A glutamate near the end of a helix sat at the heart of this acidic site, its side chain meeting the tip of an antibody's CDR-H3 loop. The target was translation initiation factor IF-2 from Aurantimonadaceae, possibly just one domain of it, and the binder was an antibody Fv.

Target sequence: MAKGIDSAIDSVSERVEGICEFLHELDSGKPVDEQALKTAVHDCANVSQSMKSLKRVAERLESQRKPSK

Starting design: VH: QVQLQQSGPELVRPGVSVKISCKGSGYTYDELVMHWVKQSHAKSLEWIGVFWSQNGQANYNQKFKGRATMTVDKSSSTAYMELARLTSEDSAIYYCARRDPKSPSFSGMEYWGQGTSVTVSS VL: DIVLTQSPASLAVSLGQRATISCRASESVKKGIVNFLNWFQQKPGQPPKLLISAAKRLKSGVPARFIGSGSGTDFSLNIHPVEEDDTAMYFCQQHIKEPFTFGGGTKLEIK

Predicted structure:
């Protein structure tokens, strides 16, 4: 369980880094690579969906937590 | 599978030019971003420049600007790098390298040609 | 130009031990959350092979025993456990700004 959540968080982080790399290359004045643009757009949507899924998992785990003393 | 095949070894005298080819397969050519890299006998690596086939833009390392010319023939899926006015200091292995089409970074160097040895001898 | 200084220039490491290679940049190679720092492996007679991008991102097919770390100006590549197949030159490379530059290389020998 914890390994699966950590892996999912790492995957989201890598996608965000990819989007930031793309934006940096645009900001530096490089020509737009259409394939990289499409990838970045898909990655934004994937990050949004992944964050919603992680939120549901976190809410489920929190609701299962019992108060400690 | 992305594969890059470079032209064979060159033995030339000082003062001439050499034109190295890099033929690609396993990718759509019209969105090629191709880098060229020099590796001297001291094993050091120097970036020569990058060519964007999409709009024909080329950015050169200042050390090579005016001597290096990068071009692409889209019909043959072949990139070229021509280096003019060769001296013995240009004796090196020259690589083409390109990004992975699935990578978000379009300045990456994930796939490399086998290298082209250039020897400048008087 | 951004200068990348690698250390050591060479090292010999016993099979199964840890190899650590350092790369220091003359100015930051980080923009936002991304470190524009790659690690390449080059075996004799072969072109460089990309191992790690963005300082820590392991490329497909590269064993998990290769670990990149660091941020900004100070980076390292750790190899543990070292195997015979790891005999190679290792280079760091920055691509935050042109001209893209490489470290001077580190030669790793096993045994």
């Amino acid at each position: 369980m914890a390994k699966g959540i950590d892996s999912a968080i790492d995957s989201v982080s890598e996608r965000v880094e990819g989007i930031c790399e793309f934006l940096h290359e645009l900001d530096s004045g490089k020509p737009v690579d259409e394939q990289a643009l499409k990838t970045a757009v898909h990655d934004c949507a994937n990050v949004s969906q992944s964050m919603k899924s992680l939120k549901r998992v976190a809410e489920r785990l929190e609701s299962q937590r019992k108060p400690s003393k | 599978q992305v594969q890059l095949q470079q032209s064979g070894p060159e033995l030339v005298r000082p003062g001439v030019s050499v034109k190295i080819s890099c033929k690609g397969s396993g990718y759509t050519y019209d969105e090629l971003v191709m880098h060229w890299v020099k590796q001297s006998h001291a094993k050091s690596l120097e970036w020569i420049g990058v060519f964007w086939s999409q709009n024909g833009q080329a950015n050169y390392n200042q050390k090579f600007k005016g001597r290096a010319t990068m071009t692409v023939d889209k019909s043959s899926s072949t990139a070229y790098m021509e280096l003019a006015r060769l001296t013995s200091e240009d004796s090196a292995i020259y690589y083409c390298a390109r990004r992975d089409p699935k990578s978000p970074s379009f300045s990456g160097m994930e796939y490399w040609g086998q290298g082209t040895s250039v020897t400048v001898s008087s | 130009d951004i200068v990348l200084t690698q250390s050591p220039a060479s090292l010999a490491v016993s099979l199964g031990q840890r190899a650590t290679i350092s790369c220091r940049a003359s100015e930051s190679v980080k923009k936002g959350i991304v470190n524009f720092l790659n690690w390449f492996q080059q075996k004799p007679g072969q072109p460089p092979k990309l191992l790690i991008s963005a300082a820590k991102r392991l490329k497909s097919g590269v064993p998990a025993r290769f670990i990149g770390s660091g941020s900004g100006t100070d980076f390292s590549l750790n190899i543990h456990p070292v195997e015979e197949d790891d005999t190679a030159m290792y280079f760091c490379q920055q691509h935050i700004k042109e001209p893209f530059t490489f470290g001077g290389g580190t030669k790793l020998e096993i045994k």

All structures and effects described here were computed, and none was measured by experiment. The prefixes H: and L: mark the binder's heavy and light chains, and residues without a prefix belong to the target. Numbering runs sequentially along each chain and follows no antibody scheme.

In the starting model, H:S105, H:F106 and H:S107 hydrogen-bonded to that glutamate, E25. The light chain lay along the helix from V16 to D27, while CDR-H2 met the loop that followed.

## Step 1: H:99 and L:36

The variant with R to H at position H:99 and F to S at position L:36, modelled with the target, was seemingly a weaker binder than the start. H:R99 had formed a salt bridge with D33, and L:F36 had rested against E21 and H24. The variant could not be placed reliably. Histidine is shorter than arginine and mostly neutral, and serine cannot cover what a ring covers, so either mutation could have been responsible.

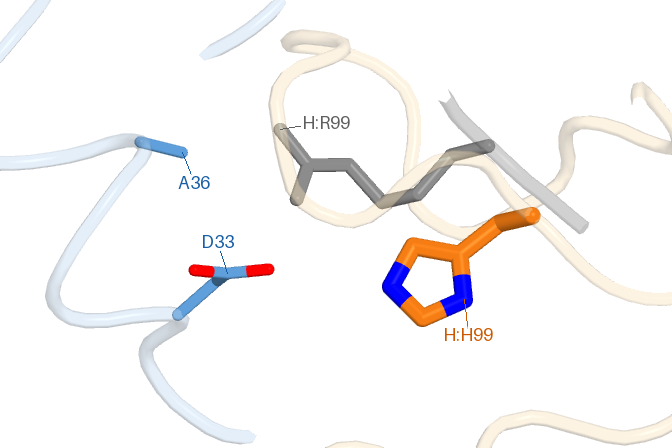
R to H at position H:99 near D33 and A36, with the old side chain gray, the new one orange and target residues blue. These views use one predicted model apiece and draw its polar contacts as dashes; only those that persist from model to model count as bonds in the text.

## Step 2: H:101 and L:57

There was reason to expect that P to K at position H:101, with R to A at position L:57, weakened binding. H:P101 had only grazed Q35, whereas L:R57 had paired with E17 and E21. No dependable structure emerged, but alanine cannot form those salt bridges, and removing proline may also have loosened CDR-H3.

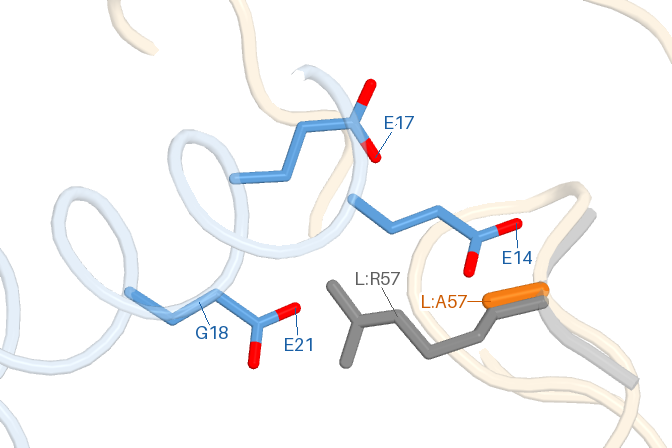
R to A at position L:57, with target residues E14, E17, G18 and E21.

## Step 3: H:54

With Q to D at position H:54 in place, predicted binding was weaker than for the running best. The glutamine had hydrogen-bonded to the backbone of V32. Aspartate is shorter and brings negative charge toward D33 and E34, which may have mattered in this background, although the model was too uncertain to show it.

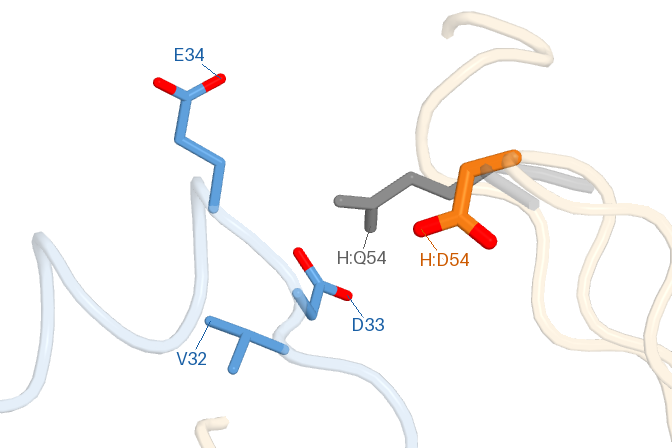
Q to D at position H:54, beside target residues V32, D33 and E34.

## Step 4: H:99 and L:95

As far as predicted binding went, R to V at position H:99 with H to G at position L:95 was detrimental. The new contacts remained unresolved. Valine could not replace the arginine's salt bridge to D33, and glycine removed a side chain that had lightly touched E21. Their separate costs were unknown.

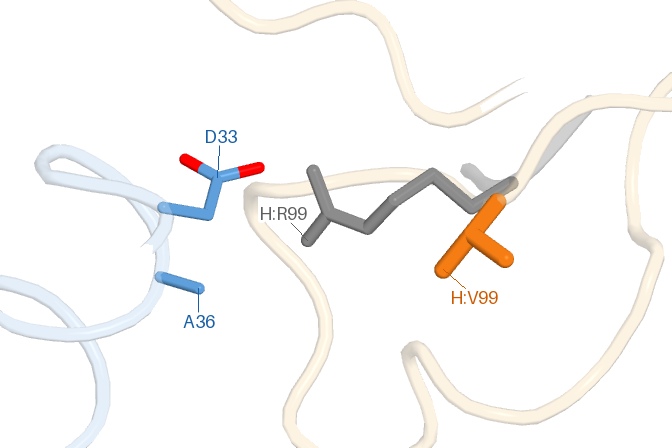
R to V at position H:99, with target residues D33 and A36.

## Step 5: H:107 and L:34

The variant with S to Q at position H:107 and V to D at position L:34 appeared in modelling to be a weaker binder. H:S107 had held E25 through both backbone and side chain, and L:V34 had lain against E17, C20 and E21. No clear binding arrangement was found. Glutamine may have crowded E25, or the aspartate may have been repelled by the helix's glutamates.

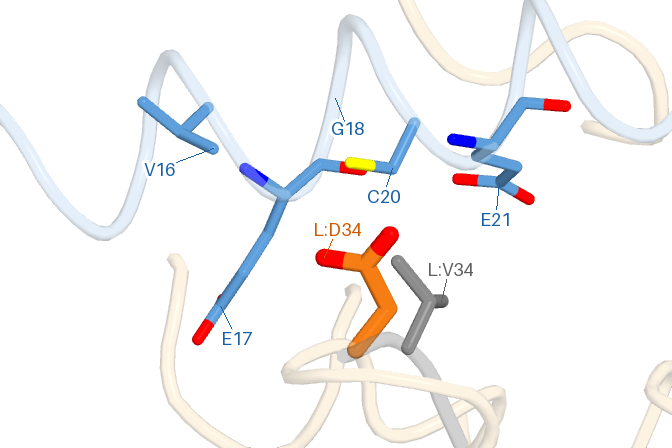
V to D at position L:34, facing target residues E17, C20 and E21.

## Step 6: H:54 and L:95

There was reason to expect that Q to D at position H:54, with H to Y at position L:95, made binding much stronger. L:Y95 hydrogen-bonded to E21, which histidine had scarcely reached, while H:D54 gave up the bond to V32. Elsewhere, H:W52 and H:R99 gained contact with E25, H:S105 lost its bond to it, and H:P104 moved from G18 to A36.

Since the aspartate alone had been unfavorable in step 3, the gain probably came from the tyrosine and its longer reach, alone or in concert with H:D54. Both mutations were carried forward in the new running best.

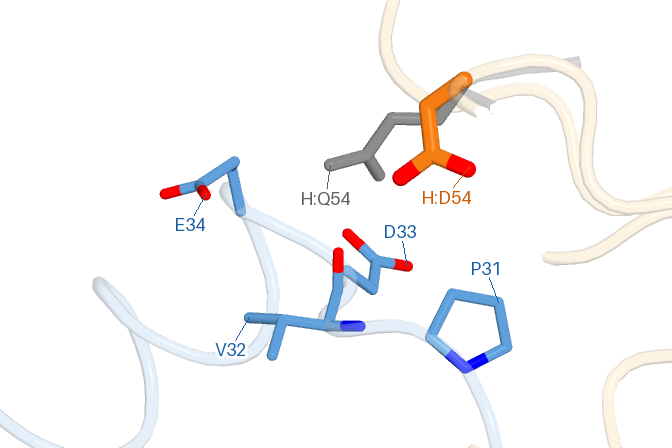
Q to D at position H:54, alongside target residues P31 to E34.

## Step 7: L:31 and L:36

With K to N at position L:31 and F to Y at position L:36, predicted binding was far weaker than for the running best. L:K31 had lain against H24, hydrogen-bonded to it and formed a salt bridge with D27, while L:F36 had covered E21 and H24. The variant's placement was uncertain. Asparagine lacks lysine's reach and charge, and the added hydroxyl at L:36 may have lacked room.

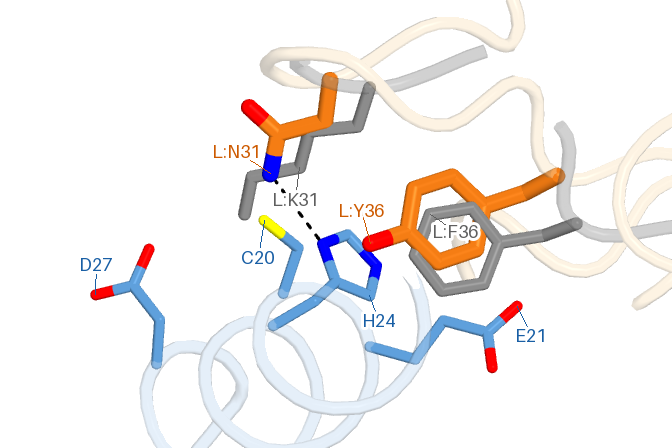
F to Y at position L:36 and K to N at position L:31, with target residues C20, E21, H24 and D27.

## Step 8: H:52 and H:99

For computed binding, W to N at position H:52 with R to K at position H:99 was strongly detrimental. The tryptophan had spread across E25, K30 and P31, and the arginine had bridged E25 and D33. Modelling gave no trustworthy complex. Keeping a positive charge was not enough, perhaps because the broad ring, arginine's forked tip or both were needed.

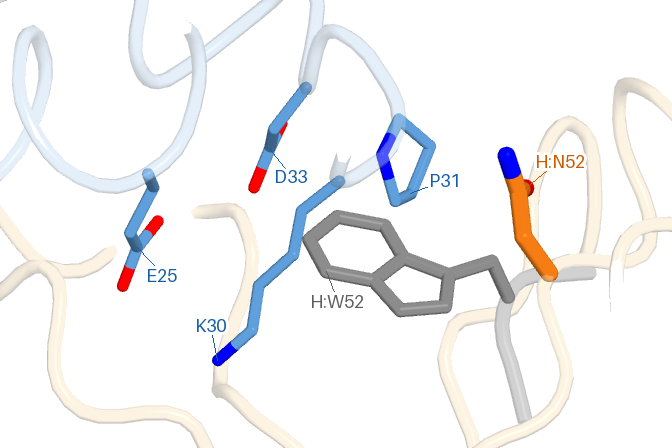
W to N at position H:52, with target residues E25, K30, P31 and D33.

## Step 9: L:57 and L:96

Modelled with the target, the variant with R to W at position L:57 and I to R at position L:96 seemed a much weaker binder. L:R57 had touched E14 and paired with E17 and E21, and the backbone of L:I96 had bonded to H24. The new contacts could not be established. Tryptophan offered the glutamates no countercharge, and arginine may have fitted poorly beside H24.

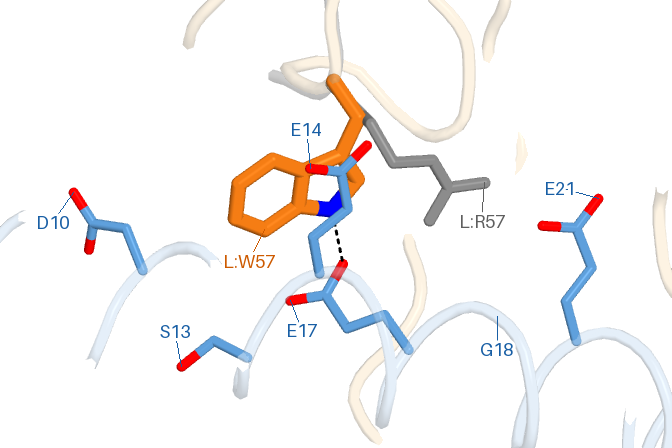
R to W at position L:57, near target residues including E14, E17 and E21.

## Step 10: H:101

There was reason to expect that P to E at position H:101 weakened binding. Either residue merely brushed Q35, but H:E31 lost a hydrogen bond to the Q35 backbone and H:P104 lost contact with A36. This suggested an indirect effect, through a less rigid loop or extra negative charge near an acidic target.

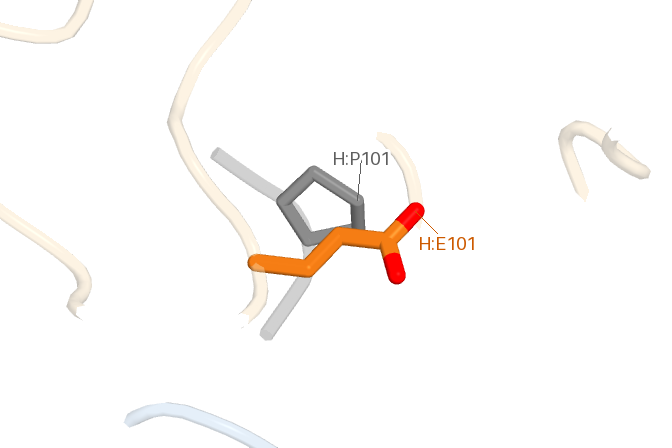
P to E at position H:101, with no target residue close enough to be drawn.

## Step 11: H:104 and L:31

With P to T at position H:104 and K to L at position L:31, modelled binding fell far below that of the running best. The proline had rested on Q35 and A36, whereas threonine met T39. Leucine still leaned on H24 but lost lysine's hydrogen bond to it and the salt bridge to D27. Those losses were a plausible cause, as was a reshaped CDR-H3.

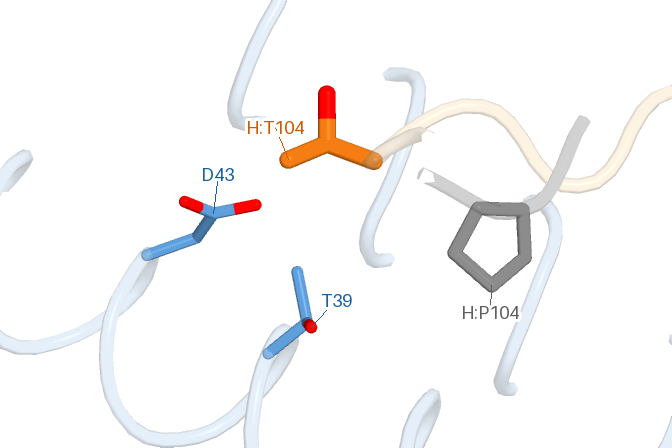
P to T at position H:104 near target residues T39 and D43, with the old binder laid onto the new pose.

## Step 12: H:106 and L:96

As far as predicted binding went, F to T at position H:106 with I to F at position L:96 was beneficial. H:F106 had pressed against E21, F22, E25 and A36. The smaller, polar threonine instead hydrogen-bonded to E25 through backbone and side chain, and touched D33. L:F96 kept the backbone bond to H24 and added packing against it.

Elsewhere, H:D54 gained a bond to the E34 backbone while nearing the like charge of D33, and H:W52 and H:R99 let go of E25. Either mutation could have supplied the gain, and both entered the running best.

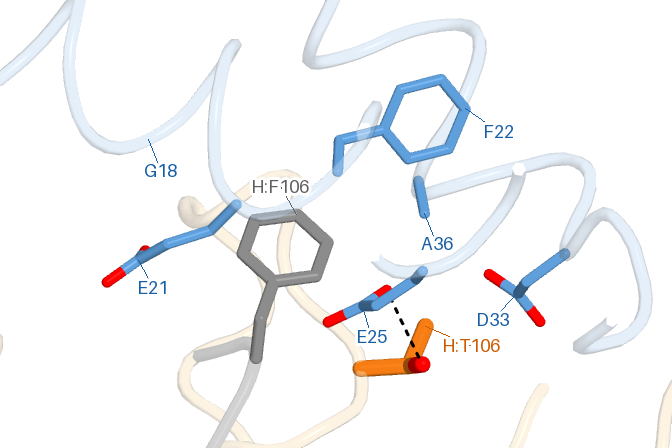
F to T at position H:106, among target residues E21, F22, E25, D33 and A36.

## Step 13: H:101 and L:95

The modelled variant with P to I at position H:101 and Y to F at position L:95 was seemingly a far weaker binder. H:P101 had only skimmed T39, while L:Y95 had both packed against E21 and hydrogen-bonded to it. No reliable geometry was obtained. Losing the tyrosine hydroxyl was a plausible cause, but step 10 had shown that replacing this proline could carry its own cost.

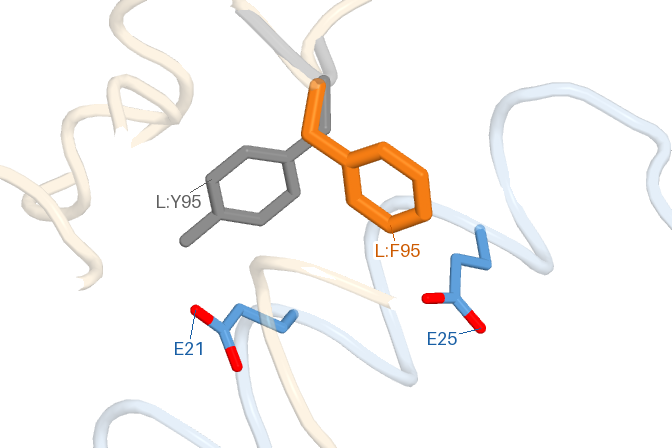
Y to F at position L:95 near target residues E21 and E25, with the variant laid onto the earlier design's pose.

## Step 14: H:102 and L:34

There was reason to expect that K to N at position H:102, with V to F at position L:34, made binding much weaker. H:K102 had made only glancing contact with T39 and D43, and L:V34 had sat against E17. The model did not settle on a convincing complex. The ring may have been too bulky, or the lysine's charge may have helped from a distance.

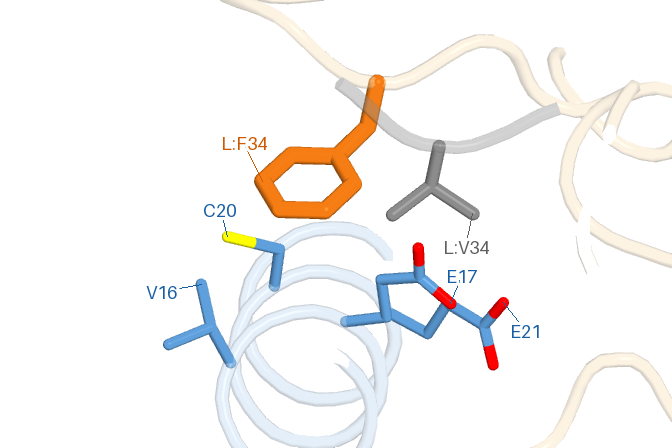
V to F at position L:34, with target residues V16, E17, C20 and E21.

## Step 15: H:105 and L:31

With S to L at position H:105 and K to T at position L:31, predicted binding was weaker than for the running best. Leucine traded serine's bond to E25 for a largely nonpolar patch formed by G18, I19, F22, A36, T39 and A40, while H:P104 lost contact with G18 and F22. L:T31 still touched H24 but lacked lysine's polar links to H24 and D27. The new packing apparently did not cover the losses, though the leucine was never tested alone.

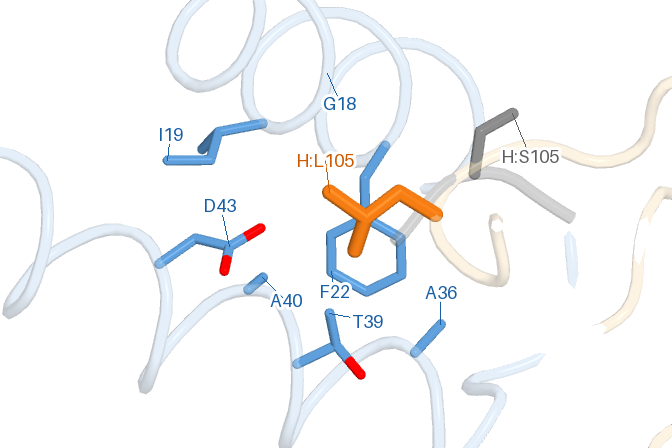
S to L at position H:105, among target residues G18, I19, F22, A36, T39 and A40.

## Step 16: H:31

For computed binding, E to D at position H:31 was beneficial. Aspartate kept the contact with Q35 and added packing against D33, although its charge still lay close to that acidic residue. The shorter side chain may simply have fitted more snugly. This mutation joined the running best.

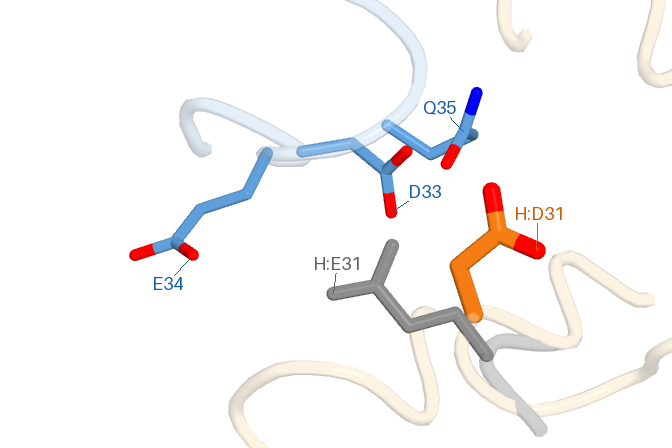
E to D at position H:31, beside target residues D33, E34 and Q35.

## Step 17: L:36 and L:95

The variant with F to S at position L:36 and Y to K at position L:95 looked, when modelled, like a much weaker binder. Serine made no lasting contact where the ring had covered E21 and H24. L:K95 replaced the tyrosine's hydrogen bond and packing with a salt bridge to E21, but L:R57 lost its own bridge to E21 and L:K31 its bond to H24. The new charge pair may have merely displaced an existing one while aromatic packing was lost.

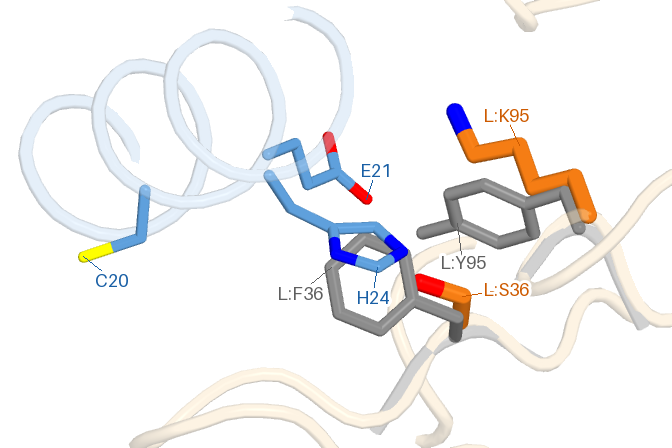
Y to K at position L:95 and F to S at position L:36, with target residues C20, E21 and H24.

## Step 18: L:96

There was reason to expect that F to L at position L:96 weakened binding. Leucine kept both the backbone bond and the packing with H24, so the local contacts did not explain the result. Farther off, H:D31 lost Q35 and H:D54 lost its bond to E34, while H:W52 and H:R99 regained E25. The ring may have influenced how the whole Fv sat.

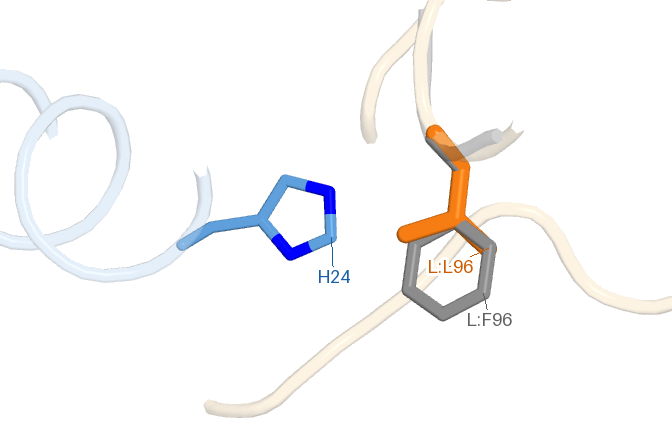
F to L at position L:96, next to target residue H24.

## What the predictions favored

The best design overall was the one from step 16: VH: QVQLQQSGPELVRPGVSVKISCKGSGYTYDDLVMHWVKQSHAKSLEWIGVFWSDNGQANYNQKFKGRATMTVDKSSSTAYMELARLTSEDSAIYYCARRDPKSPSTSGMEYWGQGTSVTVSS VL: DIVLTQSPASLAVSLGQRATISCRASESVKKGIVNFLNWFQQKPGQPPKLLISAAKRLKSGVPARFIGSGSGTDFSLNIHPVEEDDTAMYFCQQYFKEPFTFGGGTKLEIK

It carried H:D31, H:D54, H:T106, L:Y95 and L:F96. It was predicted to bind far better than the start, with moderate confidence in the modelled interface.

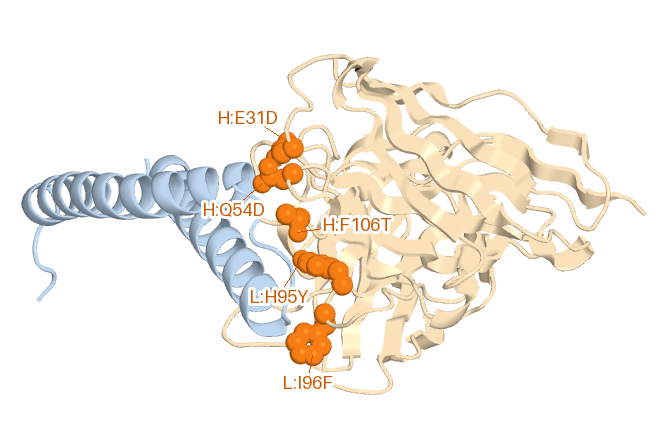
The whole final complex, with the target pale blue, the binder pale orange and the side chains that differ from the start as orange spheres.

Along the helix, the predictions favored tyrosine at L:95 to reach E21, phenylalanine at L:96 and L:36 against H24, and small hydroxyl-bearing residues at H:105 to H:107 around E25. Long, positive side chains met the acids, with L:R57 at E17 and E21, L:K31 at D27 and H:R99 at D33. At the target's loop, H:W52 supplied a broad surface for K30 and P31, and aspartate was preferred to glutamate at H:31. Many of these preferences rested on paired mutations and so remained inferences.

The predictions went against designs that stripped those positive charges, shrank the rings at L:36 or H:52, put an acid or a bulky ring at L:34, or replaced the CDR-H3 prolines. They favored a binder that met this target's carboxylates with hydroxyls and positive charges, and its histidine with aromatic rings.